Substitutions in a two-helix minibinder against G10 protein

The target was the eukaryotic G10 protein: MPKIKRGRKPPPEGWDLVEPTLTELQQKMREAENEGHEGKRKSESLWPVFRLHHQRSRYIYDMFYRRKAISRELYDYCLKEGYADGALIAKWKKVGYEKLCCLRCIQPKDTNYGTMCICRVPKDKLSEERVIECLHCGCRGCASGS

The starting design was a 77-residue minibinder: GAELERELARIEREAEAEEARLMREFEAELERIRAEGERRGESYREVIKKQLDAFSRFMIKDMDNFMEYQRRKAAAQ

Predicted starting complex, target first:
């Protein structure tokens, strides 16, 4: 008996509460991808997409861990379906990484010259005139002690 | 040179200030929703729906501010 091609499981209870927001964010990501690149470096054209990915993950993390607003089942569904980044969320639970903007910023292979991204340096250790931009998402600093 | 760097720093500081303002406004709105829900005896689901709507509005505003920042940087260069 061939297995019937598995359709997607129906979403867990509570999906109707989060889905409009996740859909809006996905539409915003598409709009950001289509925006003009004039005056931007190639890496900068992708910053909105990475920032929106971070925001989606933060939204789901906040709803589950801080606010207790969604069930474990709904949380797991969001991770499985790609609405939130489980590896990034795992870092947010660790001391020193509570605001981490993306995993690439702490991977030596993914940064110039094998060092941490400038966005990981606490602002109080930099001059006030220093412009901080994450190499990958353009954030202005994600170190927890700032 | 130095003139461009100062202009870019000003643009960044203004965007950072707006980002901080949006965050404060959002956290205050979440607290207002929670407190009002408690006073009115609203269900957990009702409170959460209002808070999700507030979160959605915040995220869109934050993204608009970020994209305005990028546009200002591009125009200055």
């Amino acid at each position: 008996m061939p297995k019937i091609k598995r359709g997607r499981k129906p979403p867990p209870e509570g999906w109707d509460l989060v889905e409009p927001t996740l859909t809006e964010l996905q539409q915003k990501m598409r709009e950001a991808e289509n925006e003009g690149h004039e005056g931007k470096r190639k890496s900068e054209s992708l910053w909105p997409v990475f920032r929106l990915h971070h925001q989606r993950s933060r939204y789901i993390y906040d709803m589950f861990y801080r606010r207790k607003a969604i069930s474990r089942e709904l949380y797991d569904y969001c991770l499985k379906e790609g609405y939130a980044d489980g590896a990034l969320i795992a870092k947010w639970k660790k001391v020193g990484y509570e605001k981490l903007c993306c995993l690439r910023c702490i991977q030596p292979k993914d940064t110039n010259y094998g060092t941490m991204c400038i966005c990981r340096v606490p602002k109080d250790k930099l001059s006030e005139e220093r412009v901080i931009e994450c190499l990958h998402c353009g954030c202005r600093g994600c170190a927890s002690g700032s | 040179g130095a003139e461009l760097e100062r202009e870019l720093a000003r643009i960044e500081r203004e965007a950072e200030a707006e980002e901080a303002r949006l965050m404060r406004e959002f956290e205050a709105e979440l607290e207002r929703i929670r407190a009002e829900g408690e006073r009115r005896g609203e269900s957990y689901r009702e409170v959460i729906k209002k808070q999700l709507d507030a979160f959605s509005r915040f995220m869109i505003k934050d993204m608009d501010n970020f994209m305005e920042y990028q546009r200002r940087k591009a125009a200055a260069q």

All structures and binding outcomes here were estimated by computation, and none was measured.

The binder lay against G10 mainly through helix 2. Near that helix's beginning, I48, L52, F55 and M59 covered a patch including target L17, L25, Y59, M63 and A69. Further along, binder M63 and F66 sat around target W47, P48, R51 and L52, while binder D62 and D64 formed salt bridges with target R51 and K28, respectively. Helix 1 added several contacts, with E12 against target V131 and R140, and E19 paired with target R51 and R140. Each round made one substitution in the running best.

1. When F55Q was modeled, the complex was destabilized. Binder F55, on helix 2, had rested against target Y59 and M63, whereas the glutamine variant could not be placed reliably. A polar amide was probably a poor replacement for a ring between aromatic and sulfur-containing side chains. The starting design remained the running best.

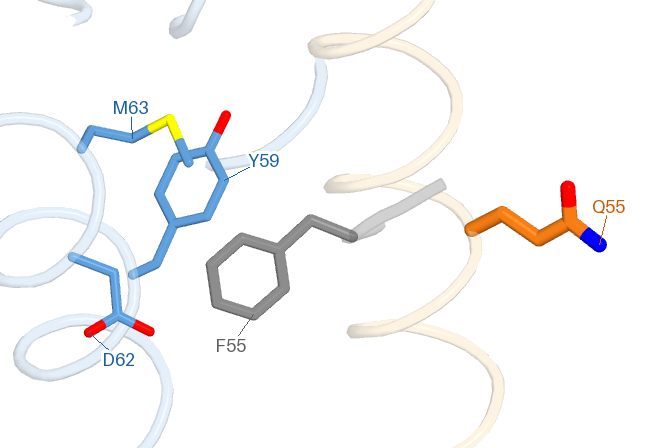
F55Q laid onto the earlier design's pose near target Y59, D62 and M63, with the old side chain gray, the new one orange and target residues blue. Only one of the repeated predictions is pictured each time, with dashes for its possible hydrogen bonds; only those that persist from model to model count as bonds in the text.

2. Set against the running best, the M67L variant was indistinguishable in predicted binding. At this helix 2 position, methionine and leucine both touched target A32, suggesting that either nonpolar side chain could cover alanine's methyl group. Methionine stayed.

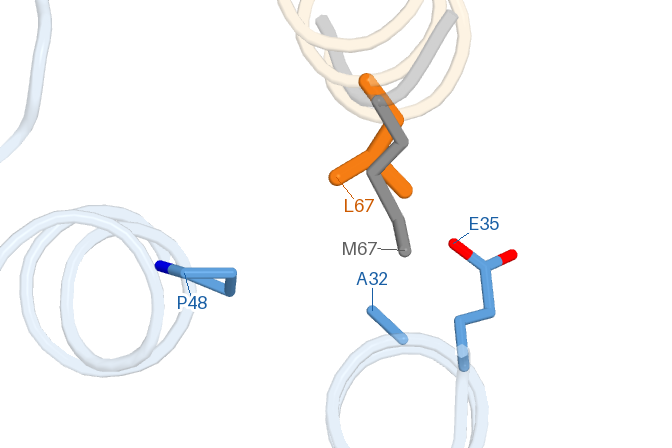
M67L beside target A32, E35 and P48.

3. When F66L went into the binder, predicted affinity fell. The helix 2 phenylalanine had nestled among target W47, P48, R51 and G138, and no dependable binding arrangement emerged with leucine. Leucine is hydrophobic too, but smaller and without a flat face, which may have mattered against tryptophan, proline and arginine. F66 was kept.

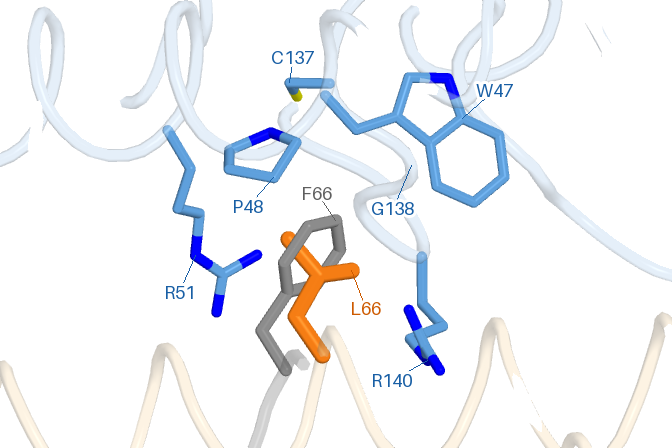
F66L with target W47, P48, R51, C137, G138 and R140.

4. Modeling E27I gave a less stable complex. Binder E27, on helix 1, had only grazed target R66, and the variant's placement was uncertain, so direct contacts explained little. Losing a negative charge near an arginine was one possible cause. The substitution was dropped.

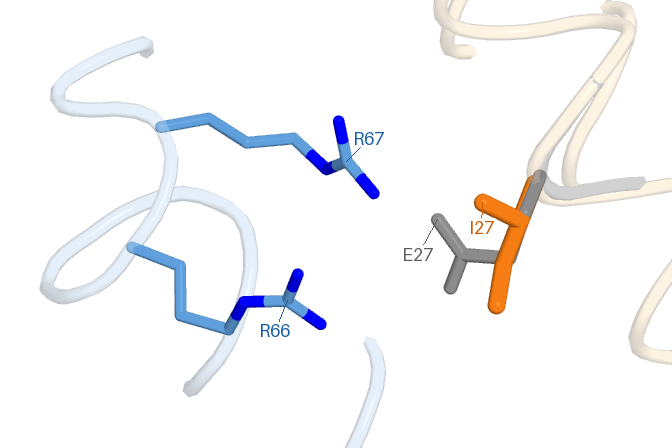
E27I laid onto the earlier design's pose near target R66 and R67.

5. The F55W variant was compared with the running best, and its predicted binding was far superior. Phenylalanine had contacted target Y59 and M63, while tryptophan lay against target Y59 and D62. The larger indole probably covered more of this target helix while preserving the aromatic packing that glutamine could not offer. F55W was carried forward.

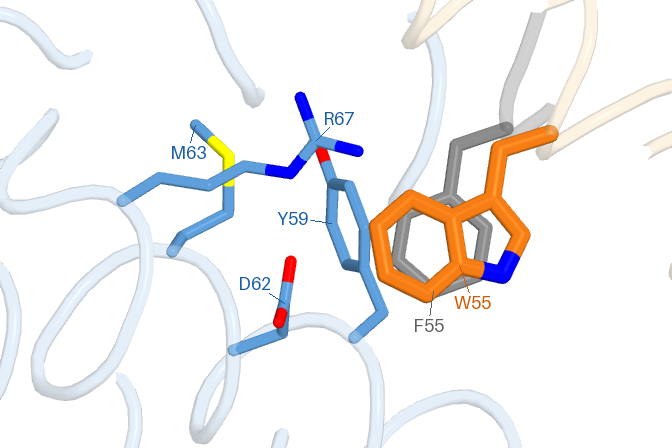
F55W beside target Y59, D62, M63 and R67.

6. With F66M in the binder, expected affinity fell. Methionine still reached target W47, P48 and R51 but missed G138, and binder Y69 lost its contact with target R140. Elsewhere, binder I48 and W55 picked up target R67 and R58, respectively, while binder E12 came close to the similarly charged target E133. A flexible chain apparently filled the site less well than the ring, and F66 stayed.

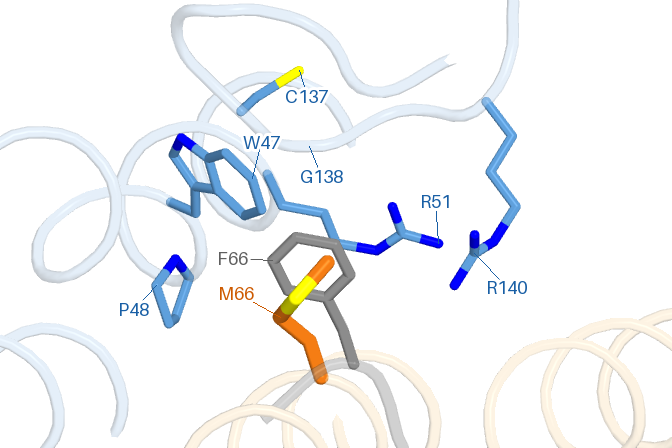
F66M with target W47, P48, R51, C137, G138 and R140.

7. When D64L was modeled, the complex was severely destabilized. Binder D64, on helix 2, had formed a salt bridge with target K28, and the leucine variant found no convincing way to sit on G10. The likely cost was taking away the lysine's charge partner and putting a greasy group in a polar spot. Aspartate was retained.

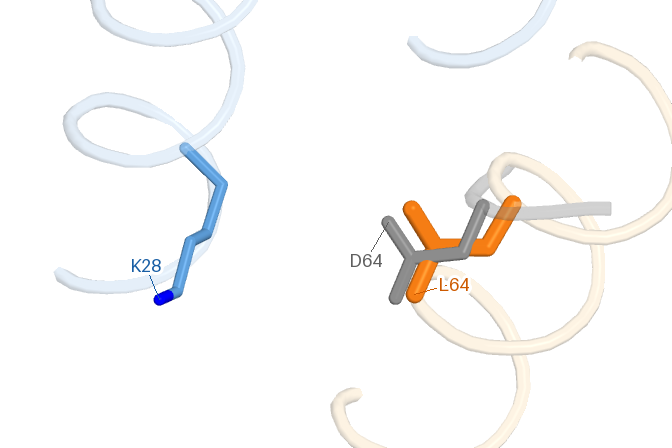
D64L beside target K28.

8. Against the running best, the I48L variant showed superior predicted binding. Isoleucine, early in helix 2, had been touching target L17 at this stage. Leucine kept that contact and added target R67, while binder E16 gained a salt bridge with target R140. Moving the branch one carbon outward may have helped it reach the nonpolar stem of target R67. I48L joined F55W in the running best.

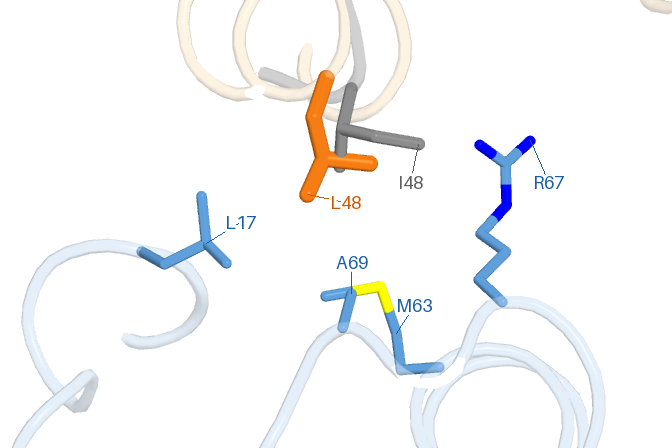
I48L among target L17, M63, R67 and A69.

9. Putting F58A into the binder made predicted affinity fall sharply. Binder F58, on helix 2, had no consistent contact with G10, and the alanine variant could not be positioned with confidence. Interface contacts therefore did not explain the loss, although the ring may have supported the binder's own fold or its neighboring side chains. F58 stayed.

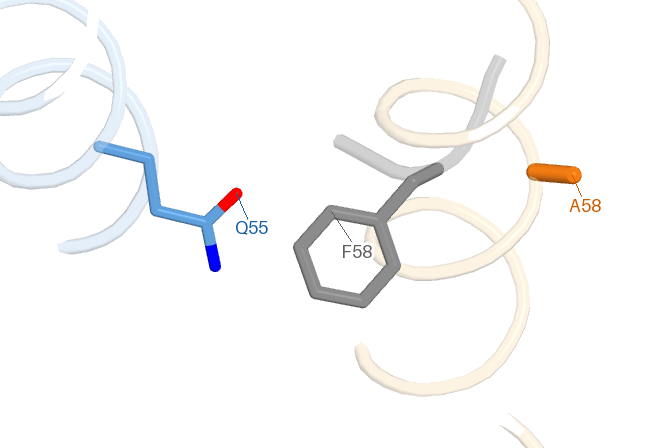
F58A laid onto the earlier design's pose near target Q55.

10. Once F66Y was modeled, the complex was greatly destabilized. Phenylalanine had fitted against target W47, P48 and R51, but adding a hydroxyl left no trustworthy bound structure. The site may have lacked room at the ring's tip, or a hydrogen-bond partner for a buried polar group. Phenylalanine was kept again.

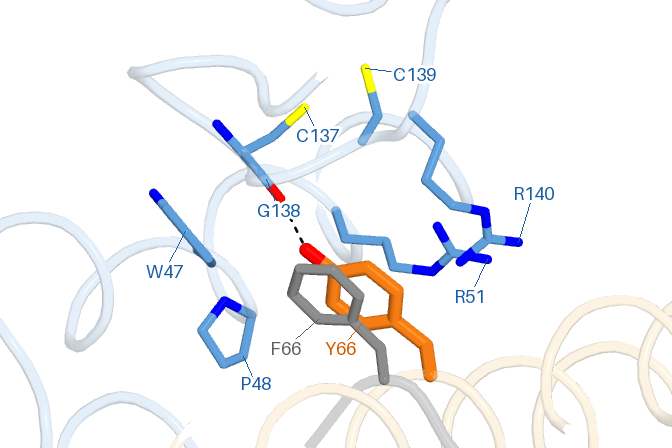
F66Y with target W47, P48, R51, C137, G138, C139 and R140.

11. The E12R variant was set against the running best, and its computed binding was superior. Glutamate on helix 1 had touched target V131 and R140, while arginine touched only V131, so added packing did not account for the gain. Charge might have, since arginine would suit the nearby acidic target E133 better than glutamate did. E12R was carried forward.

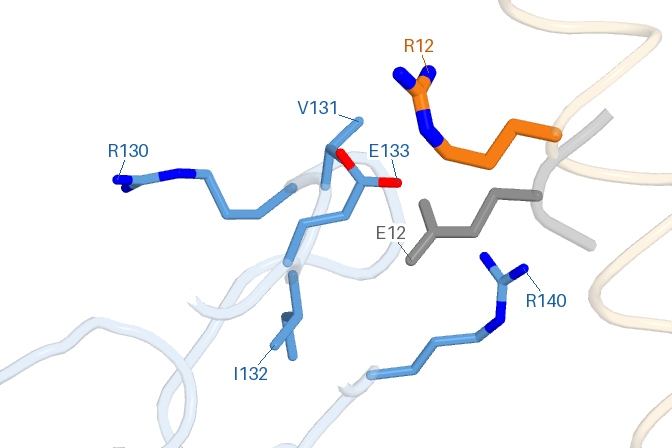
E12R near target R130, V131, I132, E133 and R140.

12. When E19M was introduced, predicted affinity dropped steeply. Binder E19, on helix 1, had made salt bridges with both target R51 and R140, and the methionine variant had no reliable placement. A neutral side chain presumably could not replace a carboxylate shared between two positive charges. E19 stayed.

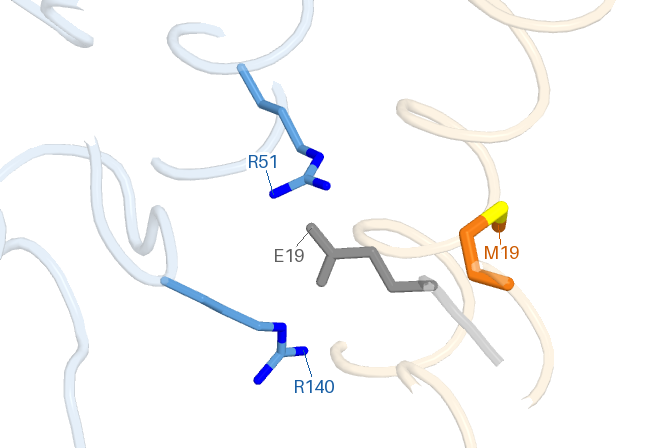
E19M laid onto the earlier design's pose near target R51 and R140.

13. With L48M modeled, the complex lost stability. Leucine had been leaning on target R67, whereas methionine contacted target L17 and A69. Further along helix 2, binder M63 lost touch with target R51 and Q55. This suggested a less favorable seating of the helix, and leucine was retained.

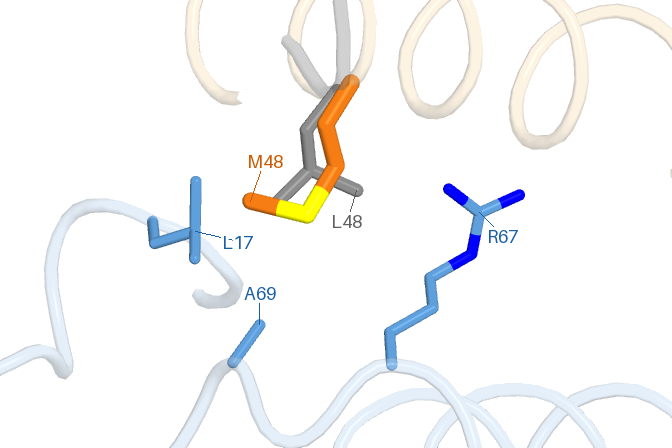
L48M among target L17, R67 and A69.

14. Compared with the running best, the L52I variant was superior in predicted binding. Leucine on helix 2 had contacted target L17, Y59 and M63, and isoleucine kept L17 and M63. Binder W55 gained target M63, while binder S56 moved its hydrogen bond from target E24 to T21, which it had previously just rested against. The different branching may have let these neighbors settle better. L52I was carried forward.

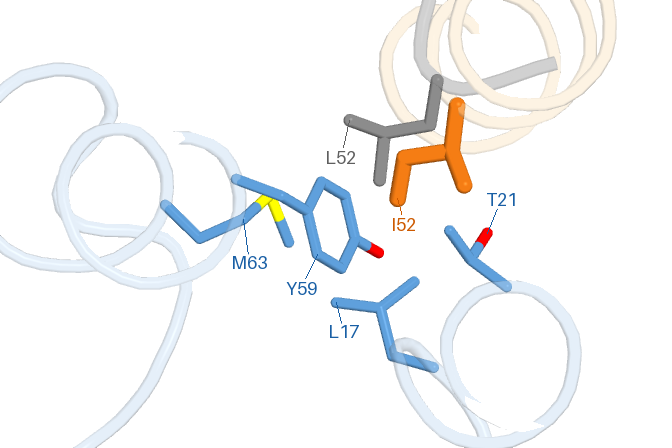
L52I among target L17, T21, Y59 and M63.

15. When M63N went into the binder, predicted affinity held about level. The helix 2 methionine had spanned target K28, P48, R51, L52 and Q55, and asparagine retained only L52. Binder L48 gained a contact with target M63, which might have compensated, but the contacts did not really explain why so much packing was dispensable. Methionine stayed.

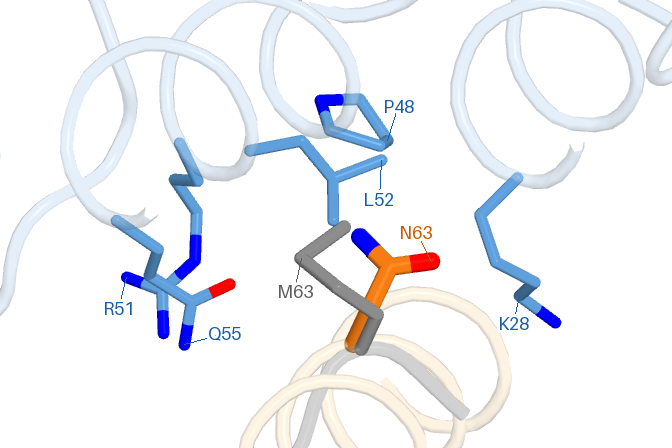
Binder M63N among target K28, P48, R51, L52 and Q55.

16. When Q70M was modeled, the complex was destabilized. Glutamine, late in helix 2, had hydrogen-bonded to the backbone of target E44 and touched target P48. Methionine brushed target K40, E44, W47 and P48 but lacked that bond, and binder M63 lost target Q55. The extra packing apparently did not repay the loss of a well-placed amide, so Q70 was kept.

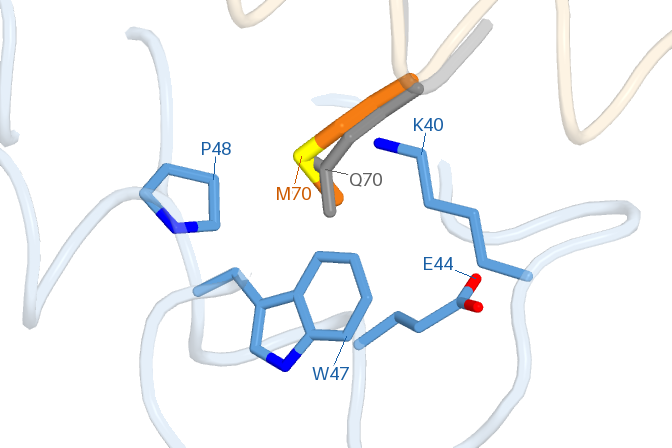
Q70M beside target K40, E44, W47 and P48.

The best design overall was E12R+I48L+L52I+F55W, predicted to bind far better than the start and with a confidently modeled interface: GAELERELARIRREAEAEEARLMREFEAELERIRAEGERRGESYREVLKKQIDAWSRFMIKDMDNFMEYQRRKAAAQ

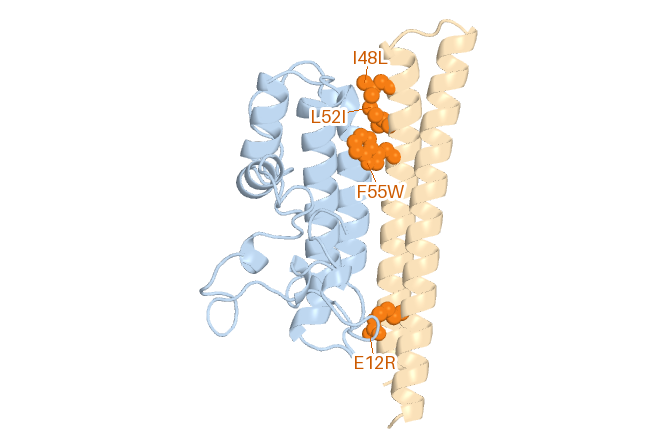
The whole final complex, with the target pale blue, the binder pale orange and the side chains that differ from the start as orange spheres.

For this target, the predictions favored closely fitted nonpolar side chains along binder helix 2. Tryptophan at 55, against target Y59, gave the largest gain. Leucine at 48 and isoleucine at 52 showed that branching mattered even at equal size, with opposite preferences one turn apart. Position 66 called for phenylalanine against target W47, P48 and R51, and binder F58 was worth keeping despite its lack of steady target contact.

Around that core, the predictions favored matched polar groups: binder E19 between target R51 and R140, binder D64 beside target K28, binder Q70 on the backbone of target E44, and arginine at binder position 12. Binder positions 63 and 67 were more forgiving, accepting asparagine and leucine, respectively. The changes to avoid were glutamine at 55, methionine at 48, alanine at 58, and leucine, methionine or tyrosine at 66, along with the hydrophobic replacements tried at 19, 27, 64 and 70.